# Redesigning a minibinder for a Pseudovibrio guanylyltransferase

The target was 3-phospho-D-glycerate guanylyltransferase from Pseudovibrio.

Target sequence: MTGLAPKTLVVVPVKDFAKAKSRLGPHLDATERATVAANLFAQTLRFLQDAQKPCSTAFDIAVVTSSLEIASTVNECSVHLILEGQEDGLNSALTTAALWAKAHGYETLCVLPADIAAPDFDEFERLLSLAGSPRSLVLCPAHDYGTNVLIATPPDAITFTYGNASFQKHQAQAAERGLDCVIAPSSSFSKDIDYMEDLADLQPRLLAKHGDRRAV

Starting binder: MSDDDDEPIRLNSDEARASAELFDRMKRLRERGDGDAVLEILADAEDENLRRIARAAARLARRRR

This is the structural model for those sequences.
């Protein structure tokens, strides 16, 4: 039966929007930052759900969060919910997701951060196609030597070290553990919202509040 | 397709270790504000995969104003 179920889980880690950090902060108040974070998360889920049928790599979608508000929102979507017991940071959330994925029979975990401003289907499909070799790691670098997309086979192949200098730290683990390592730069997935600091570049819907649905 | 900087770079364990060390060196140089040293790293890269990795890292280190 394994040929009928996806072997890849794409996980989107997300935390309470009220605690959202943004380098757009000098020009946005806390409510506006939370709105942008919520809209980016919704955009990310919409992108993944639209990608599921046409993508050549079959995948399921999961959200990992400690926020009950976000958990309630996810229950109305066709995605898995991985609920953390408490907020212990991004790397703890991803460790929880990797263990969950392994326990549920997934062979590959793809981490997709919810702050990619303009995700592209063809580039996403290409990233997933690079993954799945036994004991392998696909890394999509971010600015400042960070990591955006990371694809691990098995899901717990590495210990997640998102944060300062994470790209080289993840690479070093691949070497130490004898993993096949693929570096996959991507113009859309290497560019997160922090590098679109010009408000003129933001799509209006990322700034729109739900209460403004007439304004679209 | 000849100049697609987005082409994937497959590394064995030795290359992955060398790449991690290269990125660490480039990050330290950037923290000191020595952007011209990136060109020196590109000139010193020992093989084609490390040169491609160094070029990708230099592109990603750029900031838009």
């Amino acid at each position: 039966m394994t040929g009928l179920a996806p072997k890849t889980l794409v996980v989107v880690p997300v935390k309470d929007f009220a605690k959202a950090k943004s380098r757009l902060g000098p020009h946005l108040d806390a409510t506006e930052r939370a709105t942008v974070a919520a809209n980016l998360f919704a955009q990310t889920l919409r992108f993944l759900q639209d990608a599921q049928k046409p993508c050549s790599t079959a995948f399921d979608i999961a959200v990992v969060t400690s926020s009950l508000e976000i958990a309630s929102t996810v229950n109305e979507c066709s995605v898995h919910l991985i609920l953390e017991g408490q907020e212990d940071g991004l790397n703890s959330a991803l460790t929880t997701a990797a263990l969950w994925a392994k326990a549920h029979g997934y062979e590959t975990l793809c981490v997709l951060p919810a702050d990619i401003a303009a995700p592209d289907f063809d580039e996403f499909e290409r990233l997933l196609s690079l993954a799945g070799s036994p004991r392998s790691l696909v890394l999509c670098p971010a600015h400042d030597y960070g990591t955006n997309v990371l694809i691990a086979t098995p899901p717990d192949a590495i210990t997640f070290t998102y944060g300062n200098a994470s790209f080289q730290k993840h690479q070093a683990q691949a070497a130490e553990r004898g993993l096949d390592c693929v570096i996959a730069p991507s113009s859309s997935f290497s560019k997160d919202i922090d590098y679109m600091e010009d408000l003129a570049d933001l799509q209006p819907r990322l700034l729109a509040k739900h209460g403004d649905r007439r304004a679209v | 397709m000849s100049d697609d900087d987005d082409e994937p770079i497959r590394l064995n364990s030795d290359e992955a270790r060398a790449s991690a060390e290269l990125f660490d060196r480039m990050k330290r140089l950037r923290e000191r504000g020595d952007g011209d040293a990136v060109l020196e790293i590109l000139a010193d890269a020992e093989d084609e995969n490390l040169r491609r990795i160094a070029r990708a890292a230099a592109r990603l280190a750029r900031r838009r104003r």

All structures and outcomes below were computed, and none was tested experimentally.

## Round 1

Binder alanine 20 was changed to methionine and arginine 62 to proline. Ala20, in helix 1, lay against target Gln168, Gln171 and Ala172, while loop residue Arg62 had no steady partner. The changes were predicted to render the binder less potent at binding. It could no longer be placed reliably, perhaps because methionine crowded the target helix, although proline may have contributed.

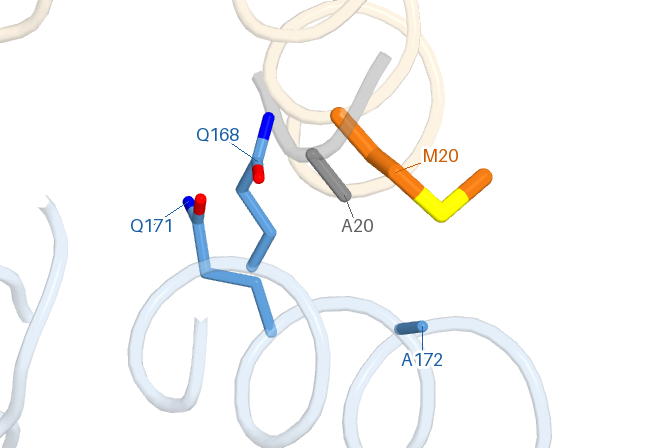
Alanine 20 (gray) to methionine (orange), beside target Gln168, Gln171 and Ala172 (blue). In every panel, a dashed line is a polar contact in that particular model; the discussion ignores those that don't recur across predictions.

## Round 2

Binder isoleucine 9 was changed to glutamate and serine 13 to aspartate. Ile9, in the binder's strand, shared a backbone hydrogen bond with target Ile183; Ser13 grazed target Ala175 and Gly178. Against the running best, still the starting design, the pair likely lost on predicted binding. No dependable arrangement emerged. Added negative charge may have been unwelcome at either site.

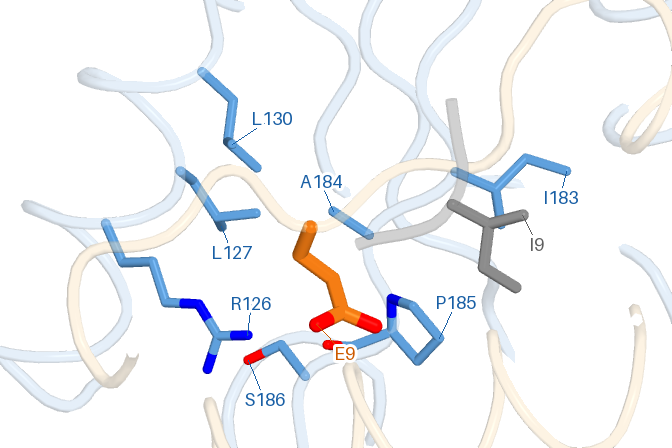
Isoleucine 9 to glutamate, overlaid on the earlier pose, near target Leu130, Ile183 and Pro185.

## Round 3

Binder lysine 27 was changed to arginine and alanine 56 to leucine. Lys27 touched target Tyr145 and Ala165 and hydrogen-bonded to Asn164; Ala56, in helix 3, touched target Pro185. Much tighter binding was computed for the pair, which became the running best.

Arg27 kept the packing without the hydrogen bond, Leu56 still met Pro185, and binder Ala57 gained a backbone hydrogen bond to Tyr145. Leucine may have covered the nonpolar proline ring more fully, but neither change was tested alone.

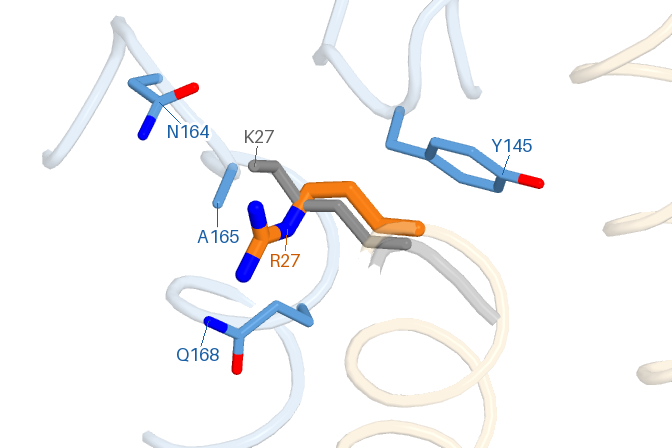
Lysine 27 to arginine, with target Tyr145, Asn164 and Ala165.

## Round 4

Binder leucine 11 was changed to histidine. This strand residue rested on target Cys181 and Ile183 and shared a backbone hydrogen bond with Cys181. With this change, predicted binding suffered greatly. Histidine kept the hydrogen bond but lost the packing, suggesting that strand pairing needed support from a hydrophobic side chain.

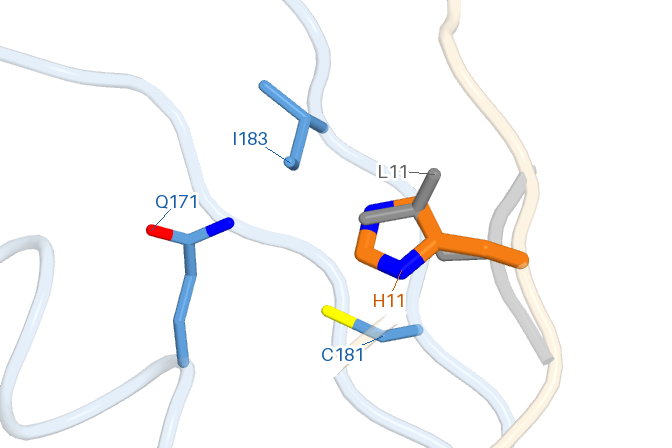
Leucine 11 to histidine, with target Gln171, Cys181 and Ile183.

## Round 5

Binder serine 13 was changed to arginine and arginine 63 to glutamate. Ser13 only brushed target Ala175 and Gly178, and Arg63 had no lasting contact. The variant's modelled grip tightened, and both changes were carried forward.

Arg13 lay against Ala175 and hydrogen-bonded to its backbone, while Glu63 skimmed target His143 and Tyr195. Binder Ala16 and Ala57 gained packing against target Cys181 and Tyr145, respectively. Arginine's longer reach plausibly helped, though its share was not isolated.

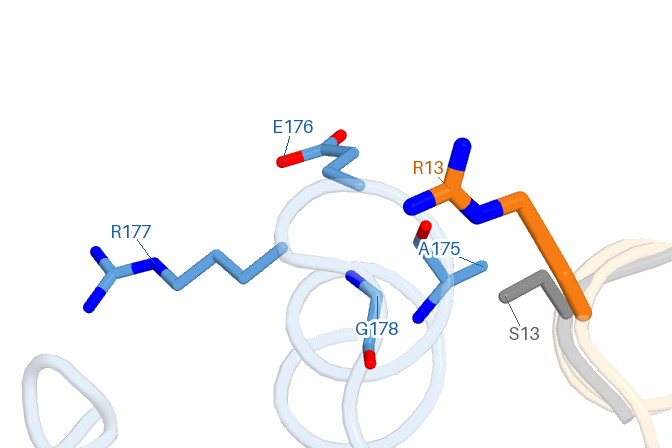
Serine 13 to arginine, beside target Ala175 through Gly178.

## Round 6

Binder leucine 11 was changed to methionine and isoleucine 53 to asparagine. Both originals touched target Ile183, and Leu11 also met Cys181. Together the changes were predicted to render the binder far less potent at binding.

Met11 retained the backbone bond and the Ile183 contact but stopped packing against Cys181, while Asn53 scarcely reached target Gln171 and Ile183. Either change could have loosened the hydrophobic cluster around the target strand.

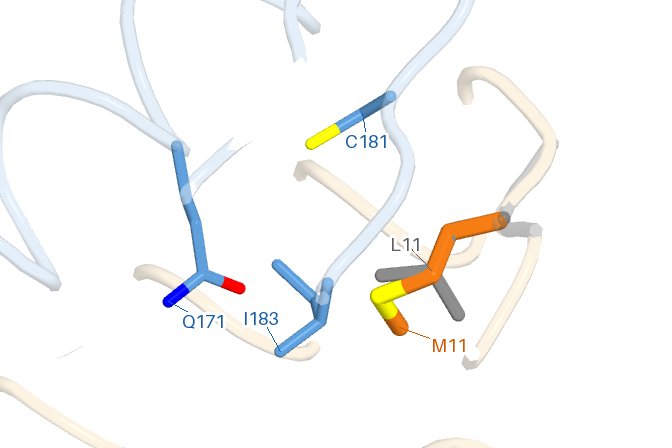
Leucine 11 to methionine, with target Gln171, Cys181 and Ile183.

## Round 7

Binder arginine 10 was changed to methionine and serine 19 to leucine. Arg10 leaned on target Val182, and Ser19 hydrogen-bonded to target Gln171. Against the running best, the pair likely lost heavily on predicted binding. Its placement was uncertain. Leucine lacks serine's hydrogen-bonding hydroxyl, a possible cause that could not be separated from the loss of arginine.

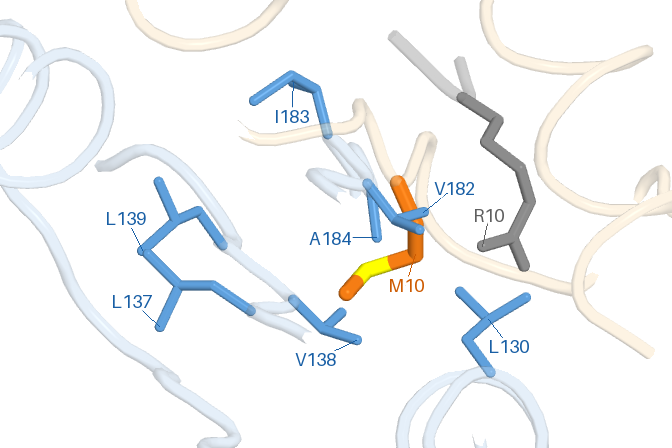
Arginine 10 to methionine, overlaid on the earlier pose, near target Leu130 and Val182.

## Round 8

Binder alanine 20, nestled against target Gln168, Gln171 and Ala172, was changed to lysine. Much weaker binding was computed. Lys20 lost the Gln171 contact, and binder Ala16, Asp24 and Ala57 lost packing, although binder Arg30 gained a salt bridge to target Asp144. A long side chain probably did not fit where the two helices met closely, consistent with round 1.

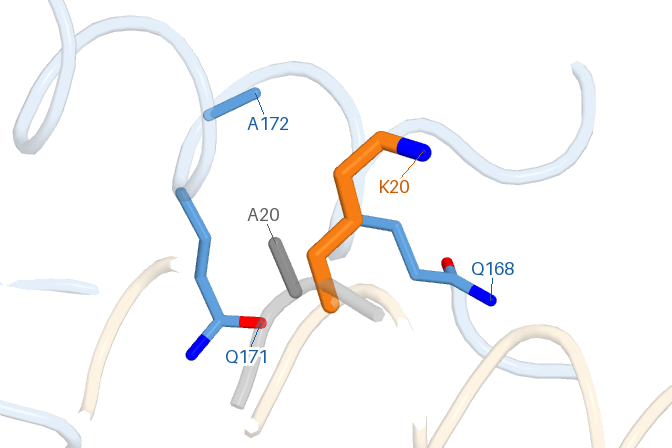
Alanine 20 to lysine, with target Gln168, Gln171 and Ala172.

## Round 9

Binder phenylalanine 23 and aspartate 24 were each changed to lysine. Phe23 sat against target Tyr145 and Phe167, and Asp24 against target Gln168. Predicted binding suffered severely, and no reliable complex was found. Putting a charge against two aromatic rings was probably costly, though the charge reversal at position 24 may also have mattered.

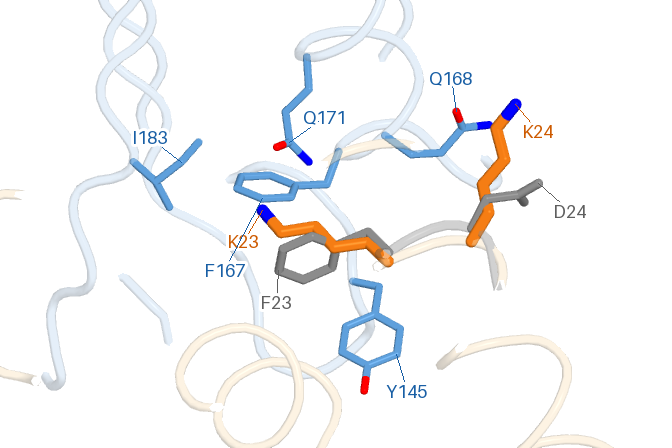
Phenylalanine 23 and aspartate 24 to lysine, overlaid on the earlier pose, near target Tyr145, Phe167 and Gln168.

## Round 10

Binder leucine 29, a helix 1 residue with no steady target contact, was changed to alanine. The variant's predicted grip tightened, making it the running best.

Ala29 likewise had no steady partner. Binder Phe23 gained contact with target Gln171, while Ala16 and Ala57 lost the packing acquired in round 5. These contacts did not clearly explain the gain, which was presumably indirect.

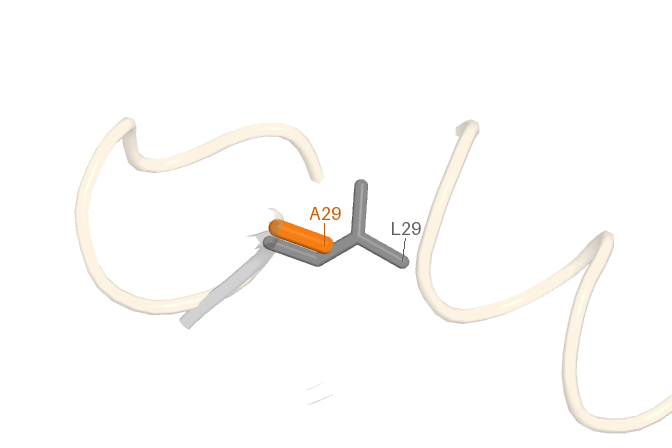
Leucine 29 to alanine, with no target residue near enough to draw.

## Round 11

Binder alanine 20 was changed to leucine and leucine 60 to arginine. Ala20 touched target Gln171 and Ala172; Leu60, in helix 3, covered target Pro141 and Tyr145. The changes rendered the binder far less potent in predicted binding and left its position unresolved. Crowding at position 20, a charge on the ring surfaces facing position 60, or both could have been responsible.

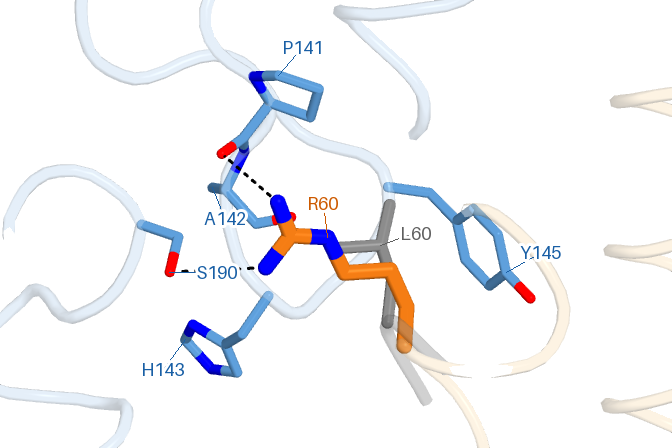
Leucine 60 to arginine, with target Pro141, His143 and Tyr145.

## Round 12

Binder arginine 64, in the terminal loop and without a steady partner, was changed to serine. Against the running best, it likely tied on predicted binding and was not kept. Ser64 only grazed target His143 and Asp144, suggesting a peripheral position.

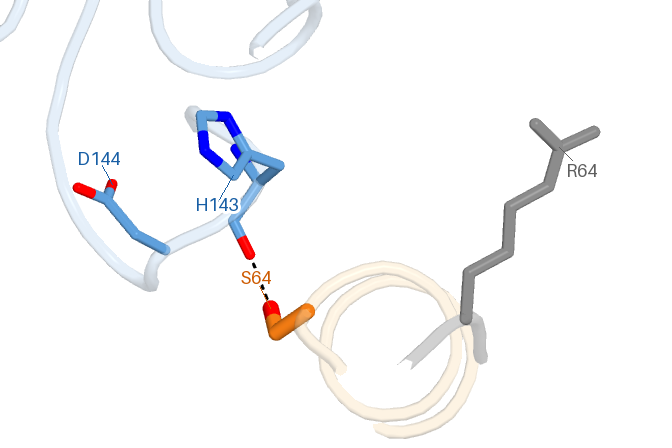
Arginine 64 to serine near target His143 and Asp144, with the old binder overlaid on the new pose.

## Round 13

Binder phenylalanine 23 was changed to methionine and arginine 64 to tyrosine. Phe23 touched target Tyr145, Phe167 and Gln171; Arg64 had no stable contact. Essentially unaltered binding was computed, so the running best stood.

Met23 met both aromatic rings and target Gln168, Tyr64 brushed target Tyr195, and binder Arg62 gained a salt bridge to target Asp144. Taken with round 9, this suggested that position 23 needed hydrophobic bulk more than aromaticity.

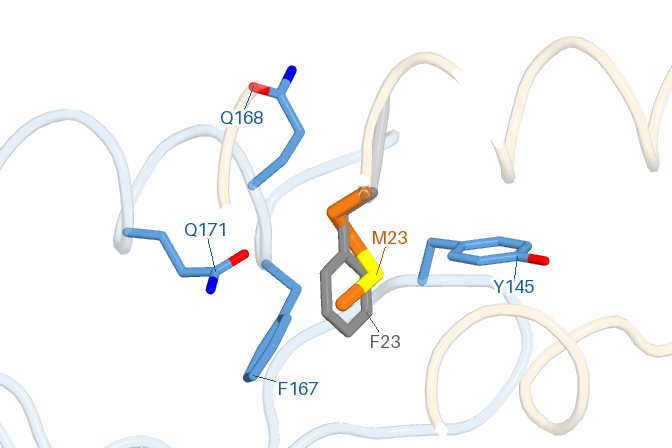
Phenylalanine 23 to methionine, with target Tyr145, Phe167, Gln168 and Gln171.

## Round 14

Binder isoleucine 9, whose backbone paired with target Ile183, was changed to valine. Predicted binding was essentially unaffected, and isoleucine stayed. Val9 preserved the hydrogen bond, probably because both residues are beta-branched and suit strands.

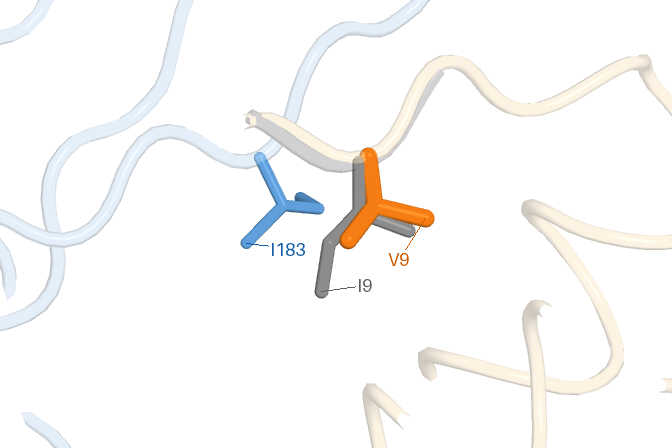
Isoleucine 9 to valine, beside target Ile183.

## Round 15

Binder aspartate 5, a loop residue lightly touching target Pro185, was changed to serine. The modelled grip neither tightened nor loosened appreciably, and the change was dropped. Ser5 made the same glancing contact, suggesting a minor role, although binder Arg30 lost its packing against target Tyr145.

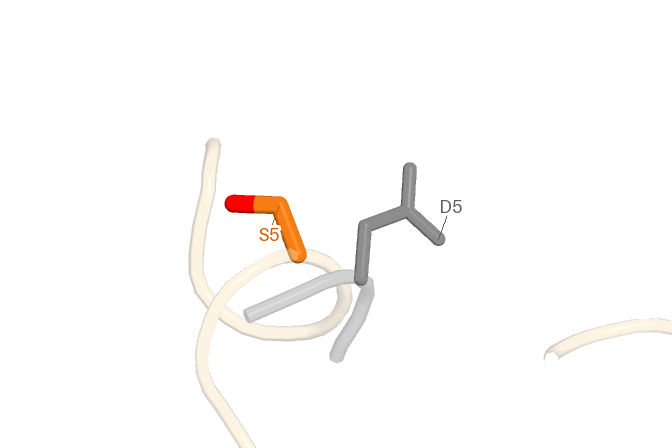
Aspartate 5 to serine, with no target residue near enough to draw.

## Round 16

Binder arginine 13 was changed to leucine and arginine 62 to glutamate. By now Arg13 only skimmed target Ala175 and Gly178. Arg62 lay against target Tyr195 and Glu197, forming a salt bridge with the latter despite the nearby like charge of target Arg23. The changes were predicted to render the binder much less potent at binding.

Leu13 rested on Ala175, but Glu62 made no steady contact, and binder Phe23 lost target Gln171. Repulsion from Glu197 was a plausible cause, though leucine's part remained unknown.

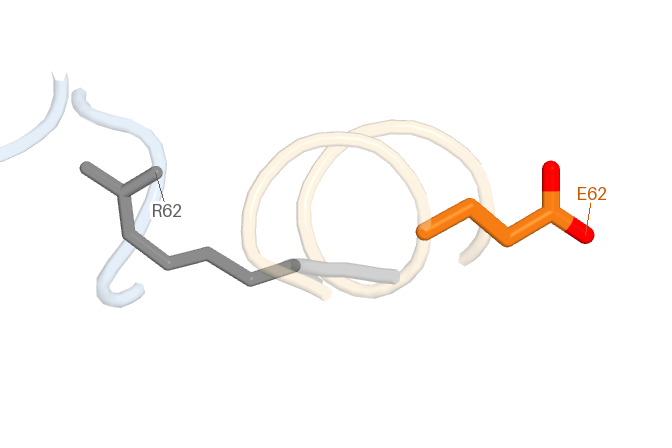
Arginine 62 to glutamate, with the old binder overlaid on the new pose and no target residue near enough to draw.

## Round 17

Binder alanine 61 was changed to valine and arginine 62 to lysine. Ala61 grazed target Tyr145, while Arg62 engaged target Tyr195 and Glu197. Against the running best, the pair likely tied on predicted binding and was not adopted.

Val61 settled against Tyr145, which binder Arg30 lost, and Lys62 met target His143 and Tyr195 without the salt bridge. That bridge therefore seemed dispensable, unless valine compensated for it.

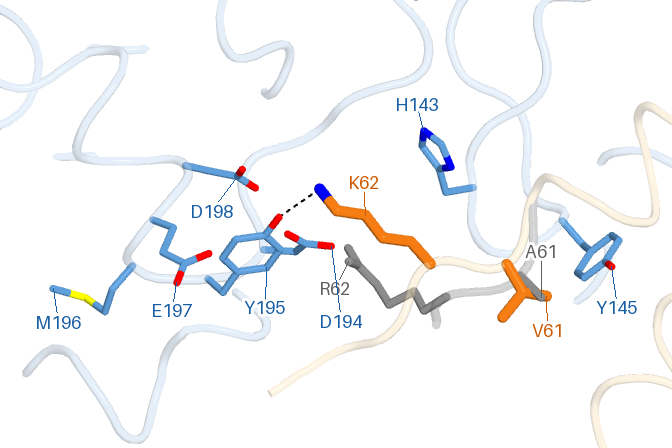
Arginine 62 to lysine and alanine 61 to valine, with target His143, Tyr145, Tyr195 and Glu197.

## The final design and what the target wants

The best design came from round 10. It carried Arg13, Arg27, Ala29, Leu56 and Glu63, and was predicted to bind far better than the start, with a confidently modelled interface.

Final binder: MSDDDDEPIRLNRDEARASAELFDRMRRARERGDGDAVLEILADAEDENLRRIARLAARLARERR

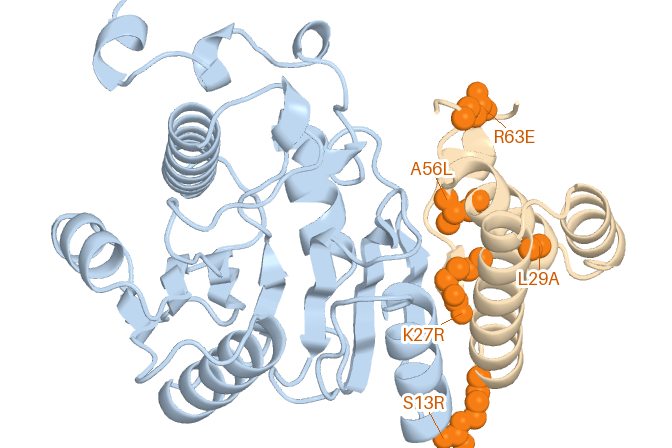
The final complex, with the target pale blue, the binder pale orange and the changed side chains as orange spheres.

The predictions favored a binder strand paired with target Cys181 through Ile183, with isoleucine or valine at binder position 9, leucine at 11 and, probably, hydrophobic support from Ile53. Along binder helix 1, they favored small alanine at 20 and phenylalanine or methionine at 23, facing target Tyr145 and Phe167. Paired changes gave more tentative support to binder Ser19 for its hydrogen bond, arginines at 13 and 27, leucines at 56 and 60 over target Pro185 and Pro141, and a positive residue at 62.

The clearest things to avoid were histidine at binder position 11 and lysine at 20, each costly alone in the predictions. Other bulky residues at 20, charges at 9, 23 or 60, and glutamate at 62 also warranted caution, although each was tested only alongside a second change.